The binder, a nanobody, covers a patch of helices and connecting loops on a tetratricopeptide repeat-domain-containing protein from Aspergillaceae. This surface mixes hydrophobic side chains with polar groups and exposed backbone. All structures here are predicted, and every effect on binding is judged by computation from the modelled interface, with nothing measured.

Target sequence: MNSTLQCSTQGGPAISIFELLCQNRSKLMSGPNHVSSIDSIIELGNWYADRGKLAEAEVLYQHALQGYRGALGQYAVSSLETLDSLGIIYSAANKPDEARRMLFSALEGKLKVFGAEHRSTLMTAHNIGKFYADQGENR

Starting nanobody: QVQLVESGGGLVQAGDSLRLSCAASGRTSDIRYMGWFRQAPGKERERVASITVPARITDYADSVKGRFTISRDNAKRTLYLQMNTLKPEDTAVYYCAAEDYRSRIYWGQGTQVTVSS

The two are predicted to dock like this:
């Protein structure tokens, strides 16, 4: 048996990265290529996000963010895009403080890497605008 | 589509210096981030140094700070790694990598650096 032996749901409200990876191991890259493994975790996070499973997507994106920063560095494009995705997820999950932190961290990094007029930077600025518009609509 | 070709590796003695080069060709205008990575036998590939393009913000692994310097000649589209005070622990295959604005990563084939004691 593999090291995980069983995939089981733990009691409690928190979602375990270990359980998500175990339950989805057929969809994940394995082996020595660290970045490819992280890319597949992002794809899994996207799959959950598309289905409204925001808590699962959050856990996967947080894990991927730590992996990209460790493997590639904080200014890697992959790291910055993951911050943007986390901001969107936090906004949709009604976690405004976390959403703000992630979106502005992404914007700061993208300004340094892409500049103010690049499409990727403008997309994050749009996400910030949408975040605040959604906050006003929910007042 | 980006191609990366490393050069400058070789066999040296501890304390020596080497300079690695990585020539980039193809759609290089989309590149925003580059780095040097290394993989010793039986170990995972690890980041050695990285640099943003064109802003030139650099970052280094702790094990090479003060000894290695990353730089890029934007006109030549060439990335460099100046490796000073080499140690046997620096022995590895060194890879150049580039990341475009869509997060696609391109790798070179690698160049061997061997540091004998």
């Amino acid at each position: 048996m593999n090291s995980t032996l069983q995939c089981s749901t733990q009691g409690g409200p928190a979602i375990s990265i270990f359980e998500l990876l175990c339950q989805n191991r057929s969809k994940l890259m394995s082996g020595p290529n660290h970045v490819s493994s992280i890319d597949s975790i992002i794809e899994l996070g996207n799959w959950y996000a598309d289905r409204g499973k925001l808590a699962e997507a959050e856990v996967l994106y947080q894990h991927a963010l730590q992996g990209y920063r460790g493997a590639l560095g904080q200014y890697a494009v992959s790291s910055l895009e993951t911050l943007d995705s986390l901001g969107i997820i936090y906004s949709a999950a009604n976690k405004p403080d976390e959403a703000r932190r992630m979106l502005f961290s992404a914007l700061e990094g993208k300004l340094k890497v892409f500049g103010a007029e690049h499409r990727s930077t403008l997309m994050t600025a749009h996400n910030i605008g949408k975040f605040y518009a959604d906050q006003g609509e929910n007042r | 589509q980006v191609q990366l070709v490393e050069s400058g590796g070789g066999l040296v003695q501890a304390g020596d210096s080497l300079r690695l080069s990585c020539a980039a060709s193809g759609r290089t205008s989309d590149i925003r981030y580059m780095g040097w990575f290394r993989q010793a036998p039986g170990k995972e590939r690890e980041r050695v140094a990285s640099i943003t393009v064109p802003a030139r913000i650099t970052d280094y692994a702790d094990s090479v700070k003060g000894r290695f310097t990353i730089s890029r000649d934007n006109a030549k589209r060439t990335l460099y790694l100046q490796m000073n005070t080499l140690k046997p622990e620096d022995t590895a295959v060194y890879y150049c990598a580039a990341e475009d604005y869509r997060s696609r990563i391109y790798w070179g084939q690698g160049t061997q650096v061997t540091v004998s004691s």

Numbering runs sequentially along each chain and follows no antibody scheme. Each mutant is made from and compared with the template, the best design so far.

The first mutant carries S103R in CDR3, where the serine only grazes target V77, S78 and E81. Predicted binding is weaker, and the mutant cannot be placed reliably on the target. Arginine might seem a good partner for the acidic target E81, but its bulk may not suit this spot.

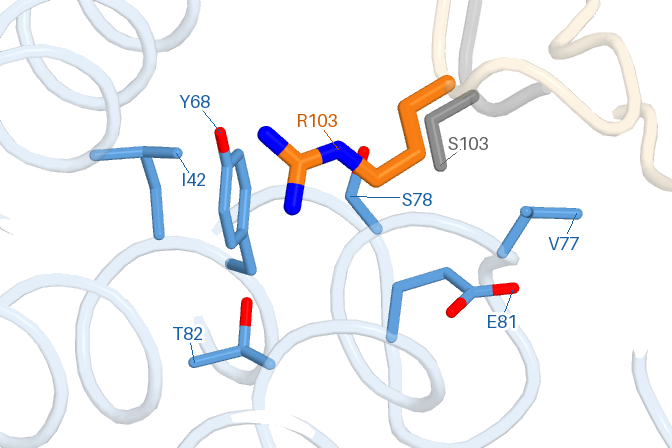
S103R near target V77, S78 and E81, with the old side chain in gray, the new one in orange and target residues in blue. These views use one predicted model apiece and draw its polar contacts as dashes; the description keeps to bonds found in a majority of the models.

Y33R, E99D and S103G come together. In CDR1, Y33 hydrogen-bonds to the backbone of target L72 and lies against L72, Y75 and A76. In CDR3, E99 contacts target A76 and V77 and hydrogen-bonds to V77 and S78, both of which binder S103 brushes. The predicted effect is negative, with no dependable binding geometry. Losing the aromatic ring or shortening the acid could each be responsible.

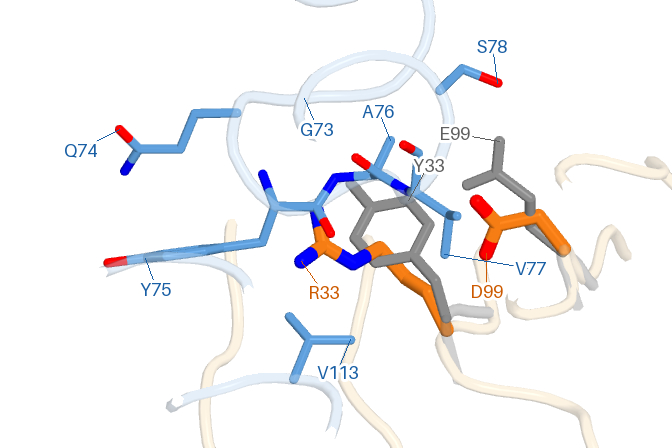
Y33R and E99D, overlaid on the template's pose, near target Y75, A76, V77 and S78.

The next mutant combines Y33K, S50Y and I57P. Besides Y33 at the target's L72–A76 stretch, it alters CDR2, where S50 skims target L72 and I57 rests against target Y75 and K112. The set is predicted to weaken binding. No clear pose emerges, so ring loss, crowding and proline's backbone constraint cannot be told apart.

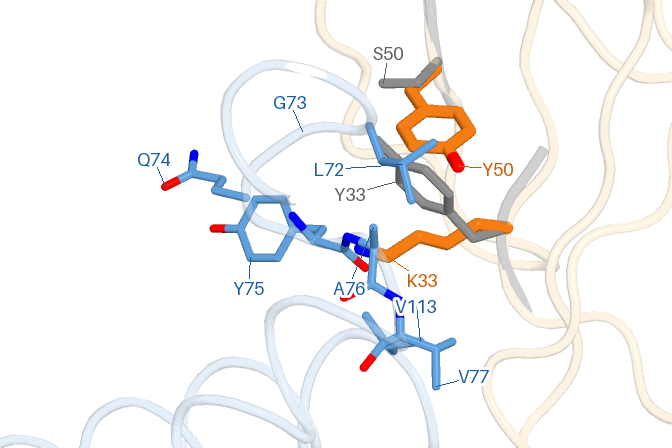
Y33K and S50Y, laid onto the template's pose, beside target L72, G73 and Y75.

Y33L, E99M and Y101F replace the tyrosine at target L72, the glutamate bonded to target V77 and S78, and a CDR3 tyrosine touching target F114 and H118. The modelled interface deteriorates and the binder's placement becomes uncertain. Each change removes a hydrogen-bonding group, which suggests that hydrophobic contact alone is not enough.

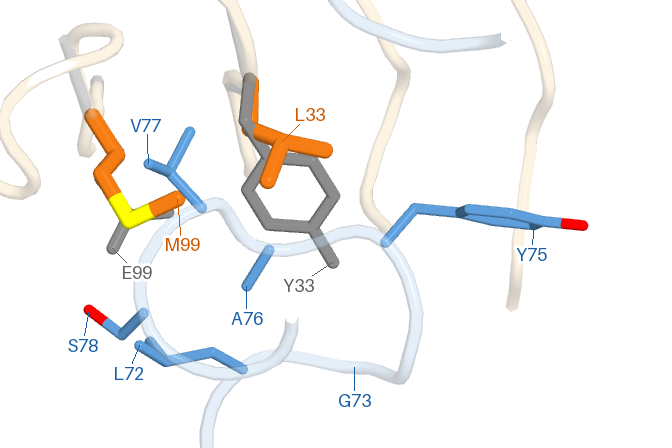
E99M and Y33L in the template's pose, with target L72, Y75, V77 and S78.

R32K, Y33G and P54R follow. Binder R32 leans on target V113 and F114, binder Y33 covers target L72, Y75 and A76, and P54 in CDR2 has no lasting contact. Together they are predicted to be harmful, leaving no trustworthy pose. Stripping away the tyrosine side chain is a plausible cause, though it is not isolated here.

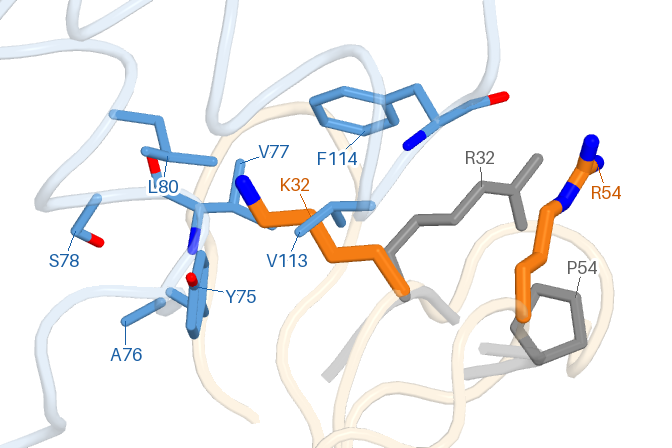
P54R and R32K, superposed on the template's pose, near target Y75, V113 and F114.

Y33L alone replaces the ring that touches target L72, Y75 and A76. Predicted binding is weaker, and the complex is poorly defined. Leucine is hydrophobic but has neither a flat ring nor a hydroxyl, so the site probably relies on tyrosine's shape, its bond to the target backbone, or both.

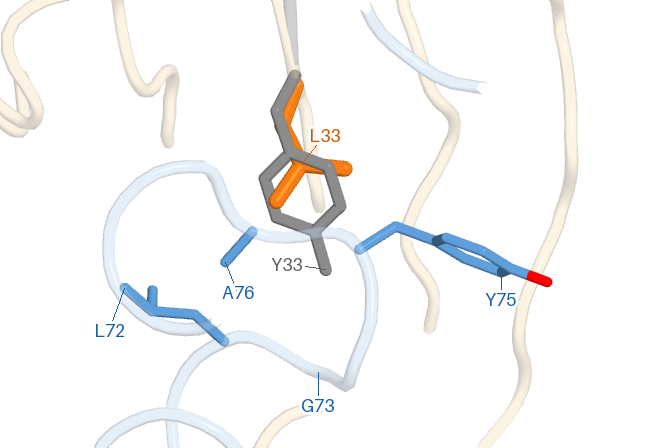
Y33L beside target L72, G73, Y75 and A76.

Y33L returns with S50L and E99N. The old residues at 33 and 50 meet target L72, the serine only lightly, while E99 bonds to target V77 and S78. The predicted effect is negative, again without a reliable pose. Y33L could account for this by itself, and its companions do not rescue it.

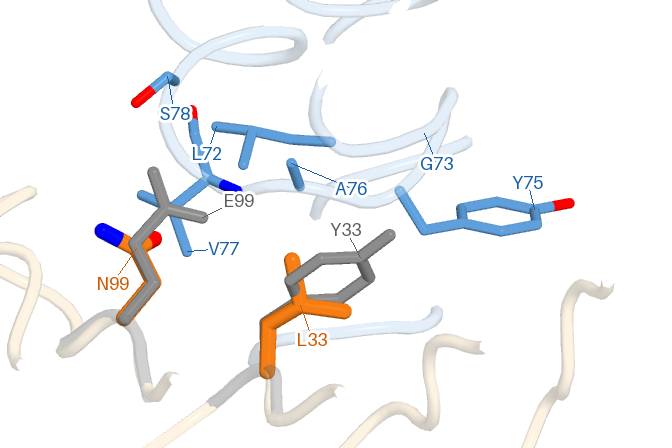
E99N and Y33L, placed on the template's pose, with target L72, A76, V77 and S78.

R32A trims the CDR1 arginine that lies against target V113 and F114. The change is predicted to strengthen binding, and this mutant replaces the starting design as the template. Alanine still touches target F114, and binder T52 now reaches target V113. Removing a long, charged side chain may let this hydrophobic patch settle against CDR2.

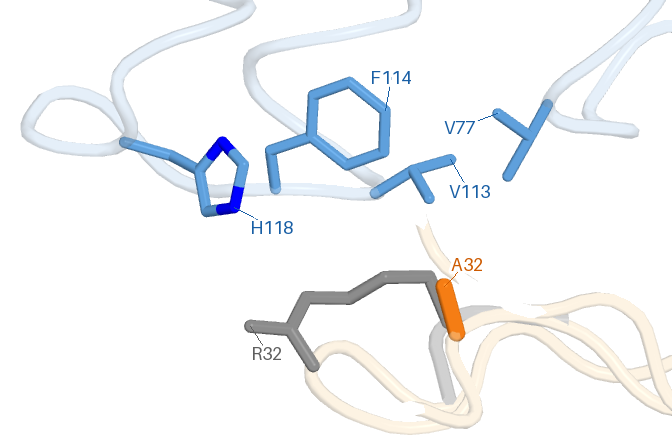
R32A with target V77, V113, F114 and H118.

Y33H, Y101G and R102I alter the tyrosine at target L72, the tyrosine at target F114 and H118, and an arginine with no persistent contact. The modelled interface deteriorates, and no convincing arrangement is found. Giving up both tyrosines probably costs too much contact surface.

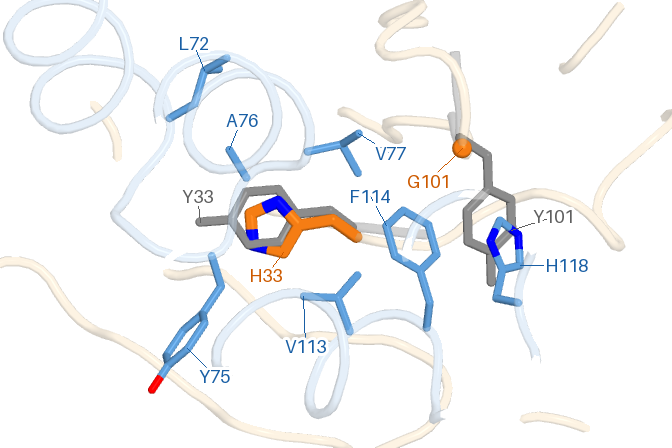
Y33H and Y101G near target L72, Y75, F114 and H118.

P54R, A55D and I57T all fall in CDR2. In the current template, P54 touches target V113, A55 touches target K112, and I57 meets target Y75 and K112. Predicted binding is much stronger, and all three enter the template. R54 spans target V113 and G115, while D55 and T57 keep their predecessors' partners. Binder Y101 leaves target H118 and gains a hydrogen bond to the backbone of target V113. Arginine's reach and an acid beside the target lysine may both help, but no single change can be credited.

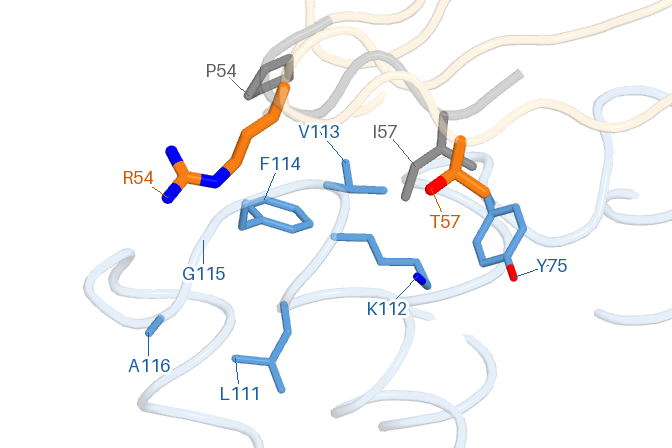
P54R and I57T with target Y75, K112, V113 and G115.

D30S, E99Q and R104K come next. Of the old residues, only E99 is in steady contact, at target A76, V77 and S78. The modelled interface improves, making this the template. Q99 keeps hydrogen bonds to the target's V77 backbone and to S78, but drops the A76 contact and the S78 backbone bond. Binder I105 regains a contact with target V35, and Y101 loses its bond to target V113. A neutral amide may be easier to bury than a carboxylate, although the contacts do not clearly explain the gain and the other two changes may contribute.

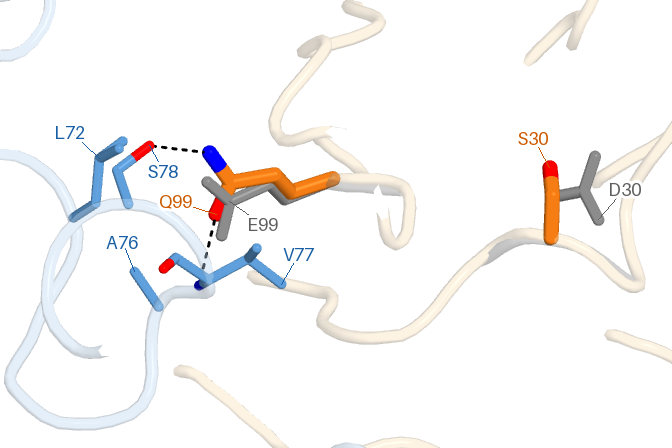
E99Q and D30S, shown with target L72, A76, V77 and S78.

S50T, T52V and T57P revisit CDR2, where S50 grazes target L72, T52 touches target Y75 and V113, and T57 touches target Y75 and K112. The set is predicted to be harmless but brings no clear gain, so the template stays. All three keep their partners, and framework R47 adds a hydrogen bond to the backbone of target R69. Compact shape may matter more than the hydroxyls at binder positions 52 and 57.

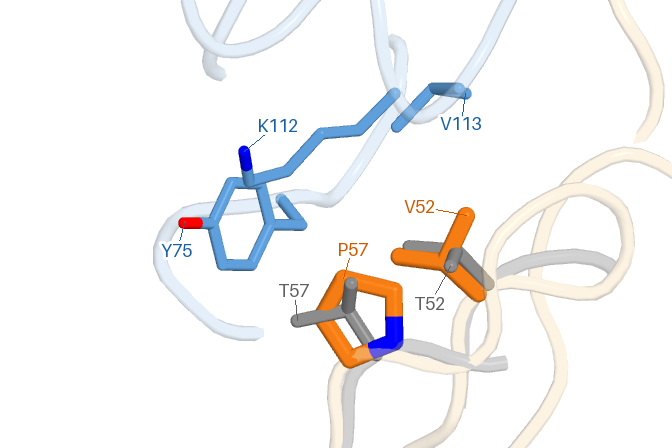
T52V and T57P against target Y75, K112 and V113.

Y33V, R54N and I105A touch every CDR. Y33 sits at the target's L72–A76 stretch, and I105 contacts target V35 and L72. In this template, R54 bonds to the backbone of target L111 and lies along V113 and G115. Predicted binding is far weaker, with no settled pose. Shortening all three side chains likely removes support across the site at once.

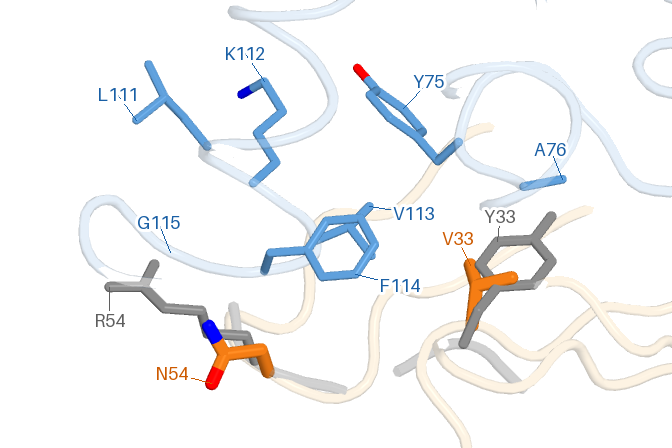
R54N and Y33V with target Y75, A76, L111, V113 and G115.

S103L replaces the serine that brushes target V77, S78 and E81. It is predicted to be harmful. Leucine does rest against target V77, and binder Q99 gains a bond to the backbone of target S78, so the contacts do not explain the result. Taken with S103R, it suggests that a small residue suits this position.

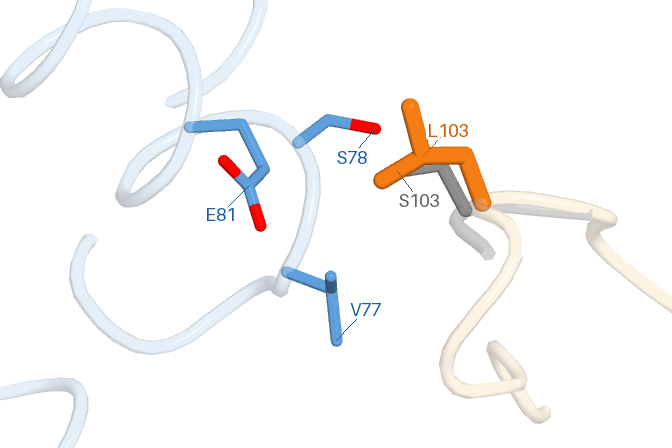
S103L beside target V77, S78 and E81.

R54P, T57P and S103L replace the arginine at target L111, V113 and G115, the threonine at target Y75 and K112, and the serine near target V77. The predicted effect is strongly negative, and the binder's position is unresolved. S103L is unfavorable alone, while T57P was tolerated in other company. The larger drop may reflect the lost arginine or the strain of two prolines in one loop.

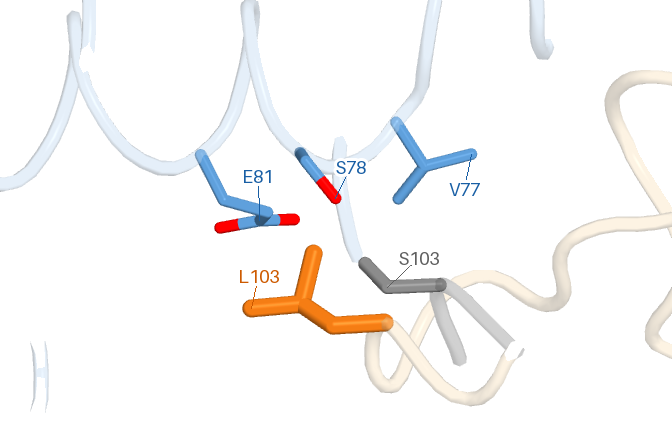
The S103L change of this mutant, with target V77, S78 and E81.

Y33D, S50N and D59T change the tyrosine at target L72, Y75 and A76, plus two CDR2 residues in slight contact with target L72 and Q74, respectively. The modelled interface deteriorates sharply. D33 only skims target L72 and Y75, and framework F37, R45 and W107 all lose target P32. There are gains too: N50 bonds to the backbone of target L72, T59 meets target Q74 and Y75, and Y101 touches and bonds to target V113. These apparently cannot make up for the missing ring and framework contacts.

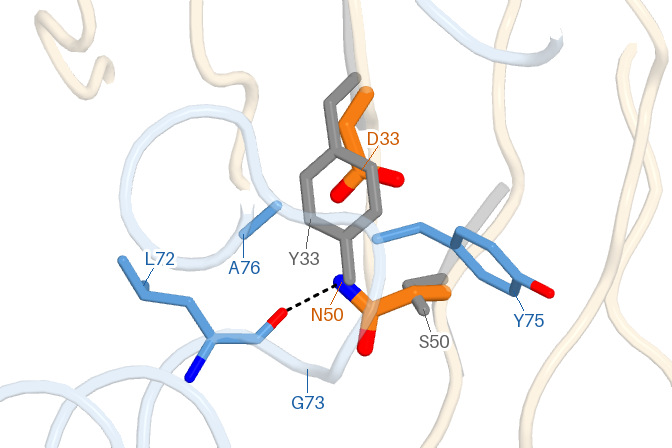
Y33D and S50N near target L72, G73, Y75 and A76.

The best design carries D30S, R32A, P54R, A55D, I57T, E99Q and R104K. Its predicted binding is much stronger than that of the starting nanobody, and its interface is modelled with confidence.

Best design: QVQLVESGGGLVQAGDSLRLSCAASGRTSSIAYMGWFRQAPGKERERVASITVRDRTTDYADSVKGRFTISRDNAKRTLYLQMNTLKPEDTAVYYCAAQDYRSKIYWGQGTQVTVSS

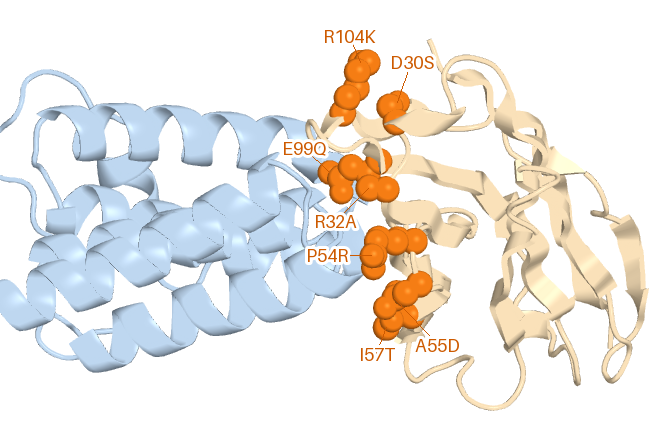
The whole final complex, with the target in pale blue, the binder in pale orange and side chains that differ from the start as orange spheres.

Against this target, the predictions favor a tyrosine at binder position 33, covering target L72, Y75 and A76 and bonding to the backbone. Binder F37, R45, R47, I105 and W107 add contact around target P32, V35 and L72, and binder E44 bonds to target N33, though the framework positions are untested. At target V77 and S78, a glutamine-length hydrogen-bonding side chain at binder position 99 fits well.

Along the target's L111–G115 stretch, the favored binder has a small alanine at 32, an aromatic Y101, and R54, D55 and T57 as a group, with compact alternatives tolerated at 52 and 57. The predictions argue against replacing Y33, putting a bulky residue at 103, or shortening several contact residues together.